Shaping a helical minibinder against a MaoC-like protein

The site on this MaoC-like domain-containing protein from Planctomycetota poses a mixed chemical problem. Greasy side chains on its strands, loops and helices lie among exposed backbone groups and scattered charges, so a binder has to cover nonpolar surface without stranding polar atoms. Ours is a 70-residue minibinder made of two helices joined by a loop. The structures and outcomes described here are all computed predictions, and none has been checked by measurement.

Target sequence: MSTSEVVEPLRFNPTESVQPVQSTPTLYSEDIQVGDSWTTEPRQITSEDVSEFASLTGDHTPLHGQDGAASPYGKPIAHGLLGLSILAGLGTNHPKASTLAFVAIEEWQFLAPVFFGDTVQARNEIIKIDPHGRRAVKVRWLRQLINEEGRVVQQGHFITLVGSKSRMTAKPR

Starting binder, the first parent sequence: NELEEIMKRIRKNFRKLFKQEGEASEKRLREHGFSEKEIAEWKKERKQLFKQVMQIMRADLEMMMEAANS

In silico complex, binder last:
């Protein structure tokens, strides 16, 4: 019965990302508010991604082996931090913000494994904005990594500094 | 033990990446007119960021290693 009950994921359009992101204006502290949210294009996690991440980080734990032999799930699983890293990269232009610095990651949870070949997308929501001097705000983001079934596989908070447009163009002493 | 040896390798590799990103962020803050006092406050918070990332990686490894032993 599988052929008669194909359920397609809603609202994924990976072909829309073939053009460079060039016309989206940079958002500053003045342009954002609590409750604003963005969802990125989907991104497939490949065995090549896992191999490159293992080499970059030094994490050659056998659980991530290409054949899945050491995996408790019977198939290869991606590093949890690879998923977090891809989420961070996907969020760079969703939104494109005047991010001056990355401050903290808090309350991070790994809720389900990510397998080789899985397709994920990230959702970012602003849940708090606090003043940070005269030139920036400190933004707390809810960040979620979501698989093709709509399940949140990781989530937590990013804290960043987002610059003010008006204060960023003034020359302080 | 095995967990600690893996974490030692991860910490070594990430320390270099973290230093590079931190230097880029500090330069960006300075170029945008942030005072040395404001940058020093940011650096205090940033020291905790590295620790947070290492704790996240340890938690992930502990969960996976426990699953592999069951």
């Amino acid at each position: 019965m599988s052929t008669s009950e194909v359920v397609e994921p809603l609202r994924f359009n990976p072909t829309e990302s073939v053009q460079p992101v060039q016309s989206t204006p940079t958002l500053y502290s003045e342009d954002i508010q609590v409750g604003d949210s963005w969802t990125t294009e989907p991104r497939q996690i490949t065995s090549e991604d896992v191999s490159e991440f293992a080499s970059l980080t030094g994490d050659h734990t056998p659980l991530h082996g290409q054949d899945g032999a050491a995996s408790p799930y019977g198939k290869p699983i991606a590093h949890g931090l690879l998923g977090l890293s891809i989420l961070a990269g996907l969020g760079t232009n969703h939104p494109k913000a005047s991010t001056l610095a990355f401050v903290a990651i808090e309350e991070w949870q790994f809720l389900a494994p990510v397998f080789f070949g899985d397709t994920v997308q990230a959702r970012n929501e602003i849940i708090k904005i606090d003043p940070h001097g005269r030139r920036a705000v400190k933004v707390r983001w809810l960040r979620q990594l979501i698989n093709e079934e709509g399940r949140v596989v990781q989530q937590g908070h990013f804290i960043t500094l987002v610059g003010s447009k008006s204060r960023m163009t003034a020359k302080p002493r | 033990n095995e967990l600690e040896e893996i974490m030692k390798r991860i910490r070594k590799n990430f320390r270099k990446l973290f230093k590079q990103e931190g230097e880029a962020s500090e330069k960006r803050l300075r170029e945008h007119g942030f005072s040395e006092k404001e940058i020093a406050e940011w650096k205090k918070e940033r020291k905790q960021l590295f620790k947070q990332v290492m704790q996240i990686m340890r938690a992930d490894l502990e969960m996976m290693m426990e699953a592999a032993n069951s």

Every swap is in the binder, and every variant is compared with the current parent sequence.

1. The first variant combines K37E, M63L, M64Q and A68E. K37 has no lasting contact, M63 and A68 only graze the target, and M64 rests against target L63, H64 and I77. Should these swaps be made, recognition is predicted to continue essentially unaltered, so the parent stays. Q64 gives up target I77 but hydrogen-bonds to H64, and both it and E68 touch target L63. This end of the second helix seems to accept polar side chains.

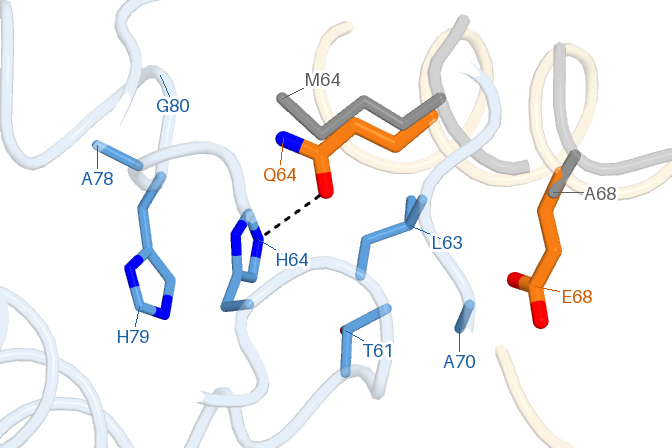
M64Q and A68E near target L63, H64 and A70, with old side chains in gray, new ones in orange and target residues in blue. Here and below, any dashes link polar atoms that lie close in one sampled model; the description keeps to bonds found in a majority of the models.

2. Next come I10V, L17S, E45R and I56P. I10 touches target D59, L17 touches target L56, E45 forms a salt bridge with target K138, and I56 sits against target I105, W108 and F110. The set appears to impair predicted binding and is dropped. No reliable complex emerges, so blame is uncertain. Proline probably disrupts the second helix, while arginine would turn the attraction to K138 into repulsion.

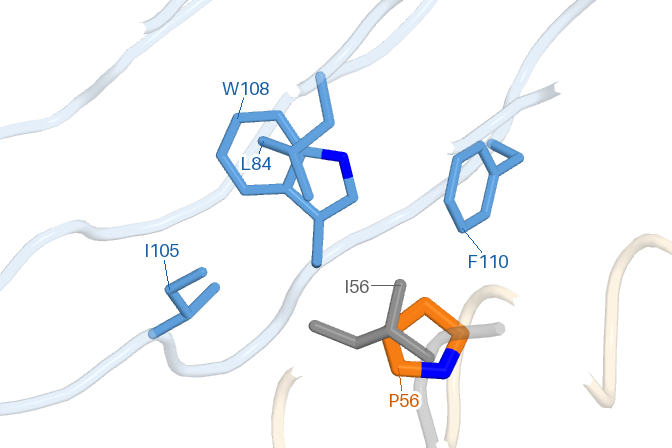
I56P beside target L84, I105, W108 and F110.

3. G33N changes the loop glycine whose backbone hydrogen-bonds to target R135. With G33N, modelled binding holds steady, and the parent is kept. The bond survives, as a main-chain interaction can, and the asparagine reaches target P172. Glycine is apparently dispensable for this turn.

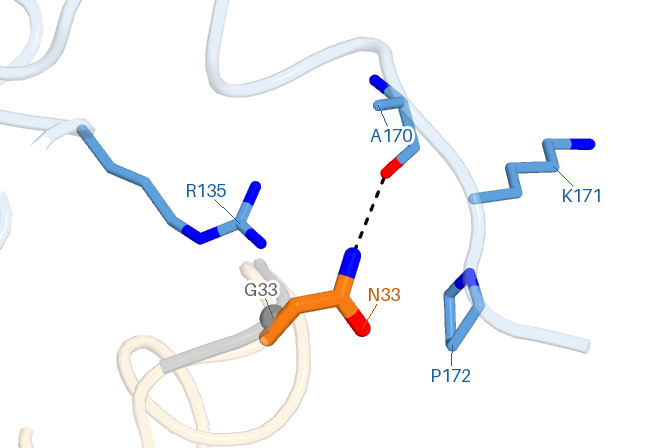
G33N with target R135, A170, K171 and P172.

4. L49V shortens a second-helix leucine lying across the target strand from F102 to I105. The predicted interaction is undisturbed by the swap, which is not carried forward. Valine retains only target F102, suggesting that the leucine's longer reach adds little in this parent.

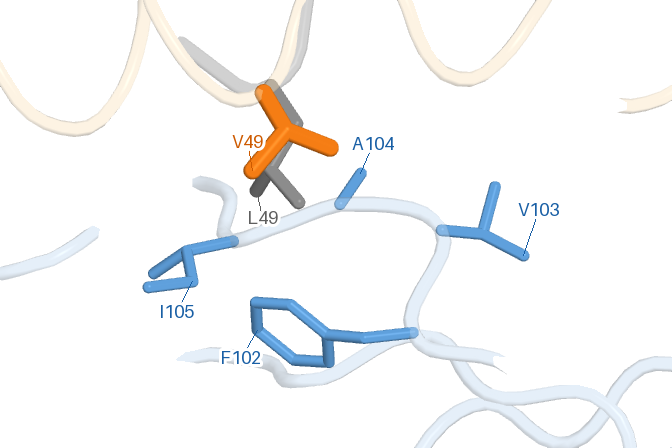
L49V against target F102, V103, A104 and I105.

5. This variant carries S25F, H32I, G33Y and L49I. S25 touches target A101, H32 touches target L100 and M168, and G33 and L49 hold the loop bond and strand contacts just described. It is predicted to be a weaker binder than the parent and is set aside. The model cannot place it with confidence. Phenylalanine and tyrosine may crowd positions that held very small residues, but neither swap is isolated.

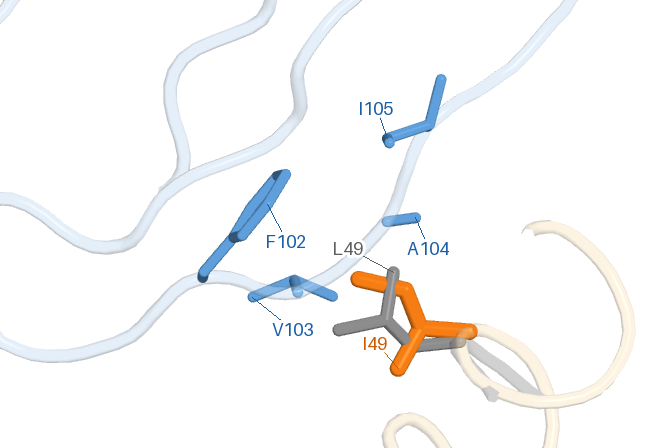
L49I alongside the target strand from F102 to I105.

6. I6T, H32Q, D60M and A67Y go in together. I6 brushes target D59 and T61, H32 lies on target L100 and M168, D60 hydrogen-bonds to the backbone of target G80, and A67 touches target P72. Against the target, this form is computed to perform worse, so the parent stands. Its position on the target is unresolved. One plausible cost is that methionine cannot replace the carboxylate as a partner for a backbone NH.

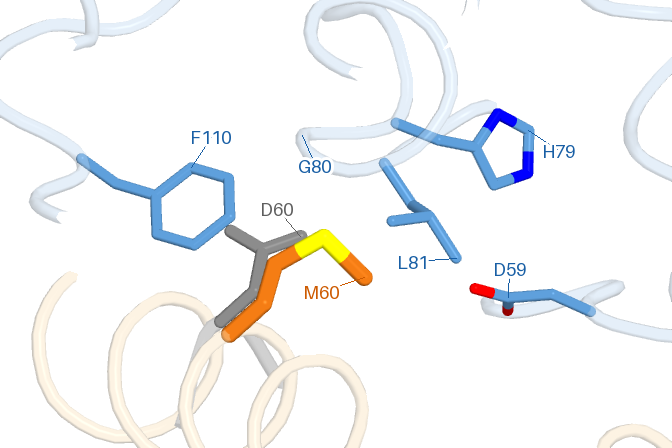
D60M near target D59, H79, G80, L81 and F110.

7. Here the swaps are R28Y, F34E, L49V and M64I. R28 hydrogen-bonds to the backbone of target L100, F34 nestles against target L100, R135 and A136, L49 covers the strand, and M64 meets target L63, H64 and I77. Should all four be made, recognition is expected to deteriorate sharply, and the variant is discarded. There is no trustworthy complex to inspect. Since L49V alone is neutral and position 64 has accepted glutamine, I suspect the loss of the arginine or the charge introduced at 34, where a ring covered nonpolar surface.

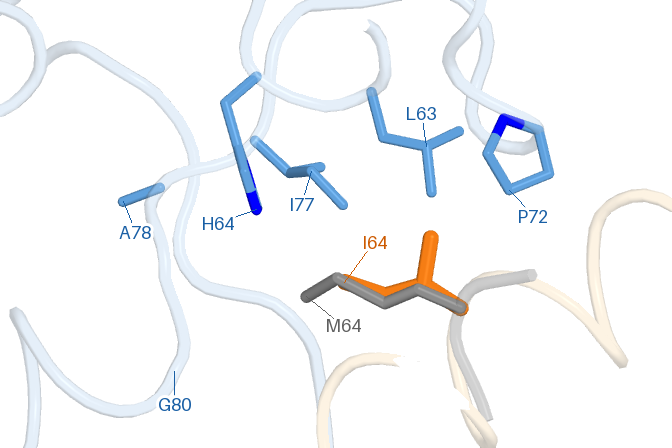
M64I among target L63, H64, P72 and I77.

8. W42L replaces a bulky second-helix tryptophan that touches target A101. The swap appears to improve predicted binding, and this becomes the parent sequence. Leucine contacts target L161 instead, while binder S25, R28 and H32 gain hydrogen bonds to the backbone of target L100, T99 and R135, respectively. Removing the large ring probably lets the end of the first helix settle more closely onto the target.

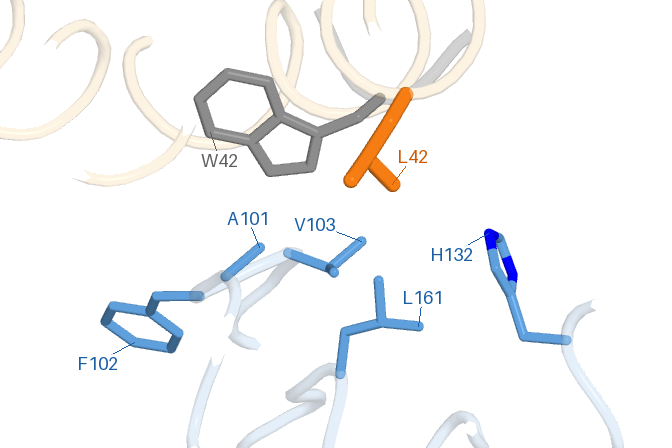
W42L with target A101, F102, V103, H132 and L161.

9. M57F alters a second-helix methionine resting on target L81. With M57F, computed binding holds steady, and the parent is unchanged. The ring keeps target L81 and adds target F53 to no evident advantage, so either hydrophobic side chain seems adequate.

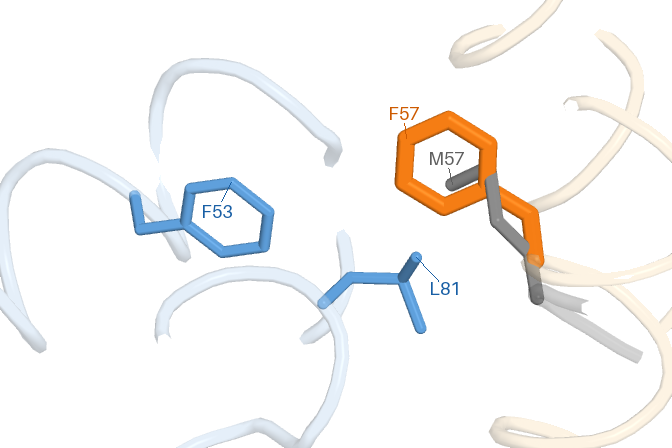
M57F beside target F53 and L81.

10. H32F changes the last turn of the first helix, where histidine now touches target L100, R135, G163 and M168 and hydrogen-bonds to the backbone of R135 and S164. The modelled interaction is undisturbed, and histidine stays. Phenylalanine loses those bonds but lies against target Y28, L100, G163, S164 and M168. Nonpolar contact may be compensating for the lost polar ones.

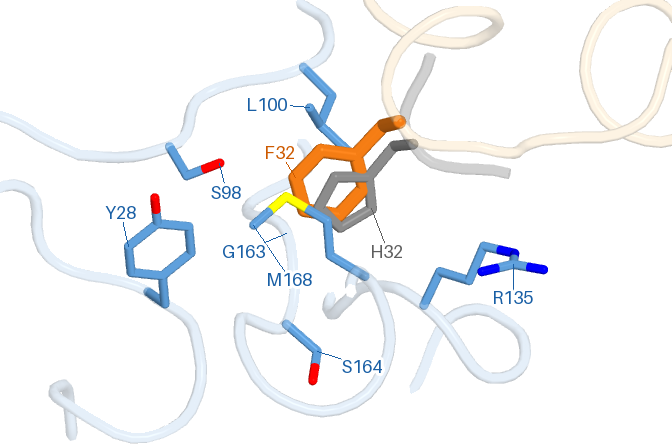
H32F among target Y28, L100, R135, G163, S164 and M168.

11. A68Y enlarges an alanine near the binder's C-terminus that touches target L63. The variant is predicted to bind no differently from the parent and is not adopted. Tyrosine extends to target P62 and A70 as well, but covering this outer edge seems to earn little.

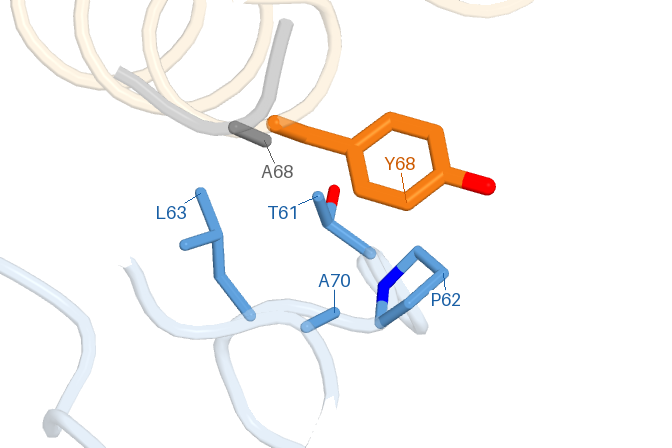
A68Y near target T61, P62, L63 and A70.

12. I10L, L17I, M57F and M64S are combined. In this parent I10 touches target T57 and D59, L17 has no persistent partner, M57 touches target L81, and M64 touches target L63 and I77. Against the target, this form is predicted to perform better, and all four swaps pass into the new parent. L10 keeps target T57, I17 stays clear, F57 keeps target L81 and S64 only skims the surface, while binder Q52 gains contact with target I105. These contacts do not explain the gain. M57F was neutral alone, so the other swaps, or the combination, presumably matter.

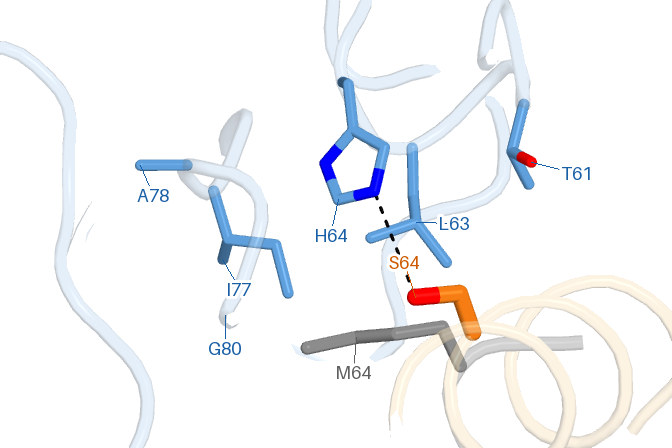
M64S near target L63, H64, I77 and G80.

13. I56V and A67L both change the second helix, where I56 meets target I105, W108 and F110, and A67 meets target P72. Should the pair be made, recognition is predicted to improve, giving a new parent. V56 keeps the two aromatic partners but releases I105, and L67 stays on P72. Elsewhere, binder R9 gains target T57 and G58, R46 gains target V103, and L42 leaves target L161. The helices may be seating slightly differently, though neither swap can take sole credit.

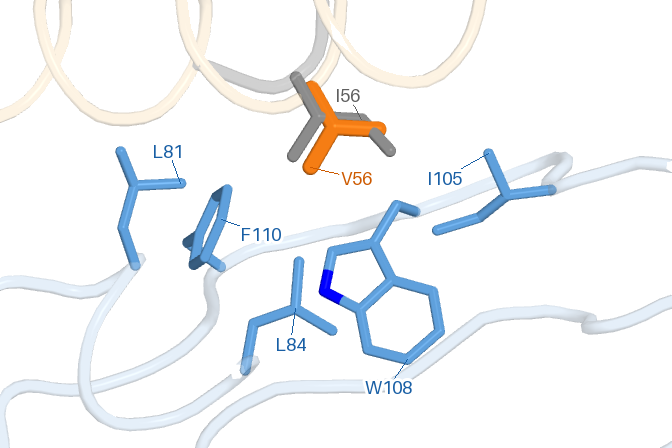
I56V beside target L81, L84, I105, W108 and F110.

14. The next pair is R9Q and D60E. R9 hydrogen-bonds to the backbone of target S55 and touches T57 and G58. D60 bonds to the backbone of target G80 and L81, close to the like-charged target D59. The pair appears to have no effect on predicted binding and is left out. Q9 keeps only target T57, while E60 retains the G80 bond, loses the L81 bond and no longer crowds D59. Reduced repulsion may offset the lost bonds.

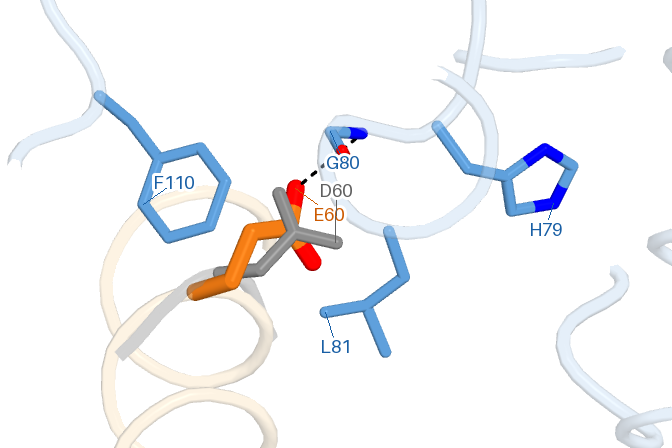
D60E with target H79, G80, L81 and F110.

15. G33W, L49F, L61A and S70W come as a set. G33 bonds to target R135, L49 spans target F102 to A104, L61 touches target D59, and S70 grazes target P72. With these swaps, modelled binding weakens greatly, so the parent remains. W33 reaches target K171 and P172, F49 adds target I105, and W70 finds target T61 and P62. However, the R135 bond goes, A61 loses contact, and binder R28 and H32 lose their holds on target T99 and L100, respectively. The added bulk may unseat the loop end of the binder.

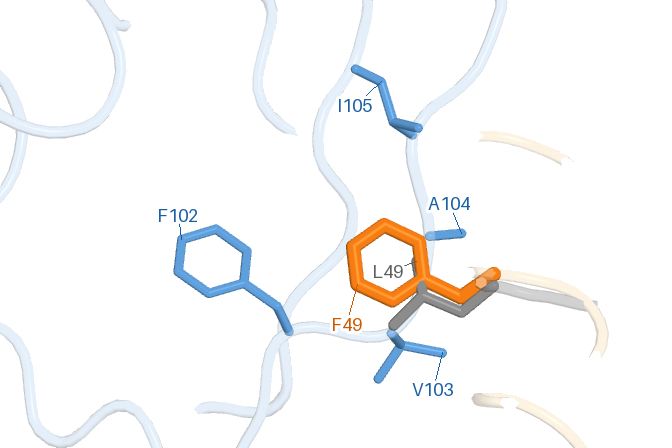
L49F over target F102, V103, A104 and I105.

16. Q20V replaces a first-helix glutamine with no stable target contact. Due to this swap, the predicted interaction is undermined, and glutamine is retained. Valine makes no contact either, but binder R9 loses target T57 and R46 loses target V103, while L42 regains target L161. The effect is presumably indirect, perhaps because a β-branched residue suits the helix poorly.

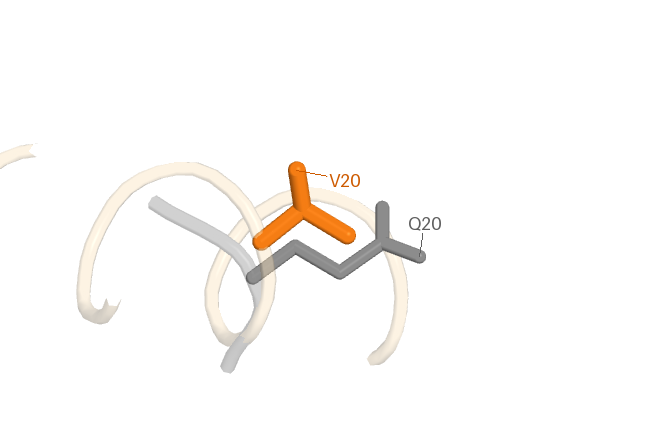
Q20V, with no target residue close enough to be drawn.

17. H32F is tried on the current parent, whose histidine touches target L100, R135, G163 and M168 and bonds to the backbone of S164. This variant is predicted to be no different in binding, and histidine stays. Phenylalanine takes up the same partners as before and adds a main-chain bond to target T169, but binder R28 loses its T99 bond and its side-on contact with target L100. Again, gains and losses seem to cancel.

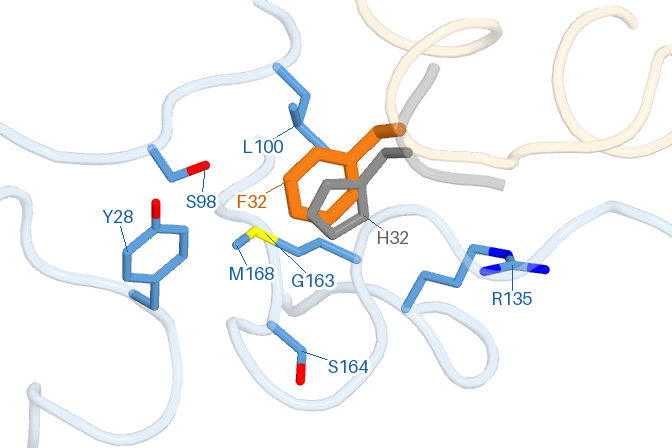
H32F with target Y28, S98, L100, G163, S164 and M168.

The best design overall is variant 13, which carries I10L, L17I, W42L, I56V, M57F, M64S and A67L. It is predicted to bind far better than the start, with a confidently modelled interface.

Final sequence: NELEEIMKRLRKNFRKIFKQEGEASEKRLREHGFSEKEIAELKKERKQLFKQVMQVFRADLEMSMELANS

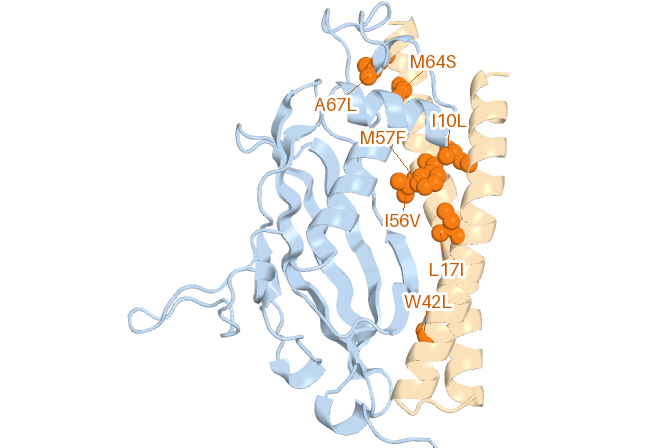
The final complex, with the target in pale blue, the binder in pale orange and side chains that differ from the start as orange spheres.

The predictions favor a binder that pairs hydrogen bonds to the target's backbone with hydrophobic side chains of moderate size. Around target T99, L100 and R135, that means a small polar residue at binder position 25, arginine at 28, and rings at 32 (histidine or phenylalanine) and 34. Leucine is preferred to tryptophan at 42, the only improvement traced to a single swap.

Along the second helix, the favored design has E45 facing target K138, an aliphatic residue at 49 over the strand, and Q52 bonded to the backbone of target I105. Valine at 56 meets target W108 and F110, methionine or phenylalanine at 57 covers target L81, an acid at 60 engages the backbone of target G80, and leucine at 67 rests on target P72. Positions 64 and 68 tolerate polar side chains.

The model argues against valine at 20, even though it lies off the interface. On weaker evidence from combined swaps, it also discourages proline in the second helix, charge reversal at 45, an acid at 34, large aromatics at 25 or 33, and removing the hydrogen-bonding groups at 28 or 60.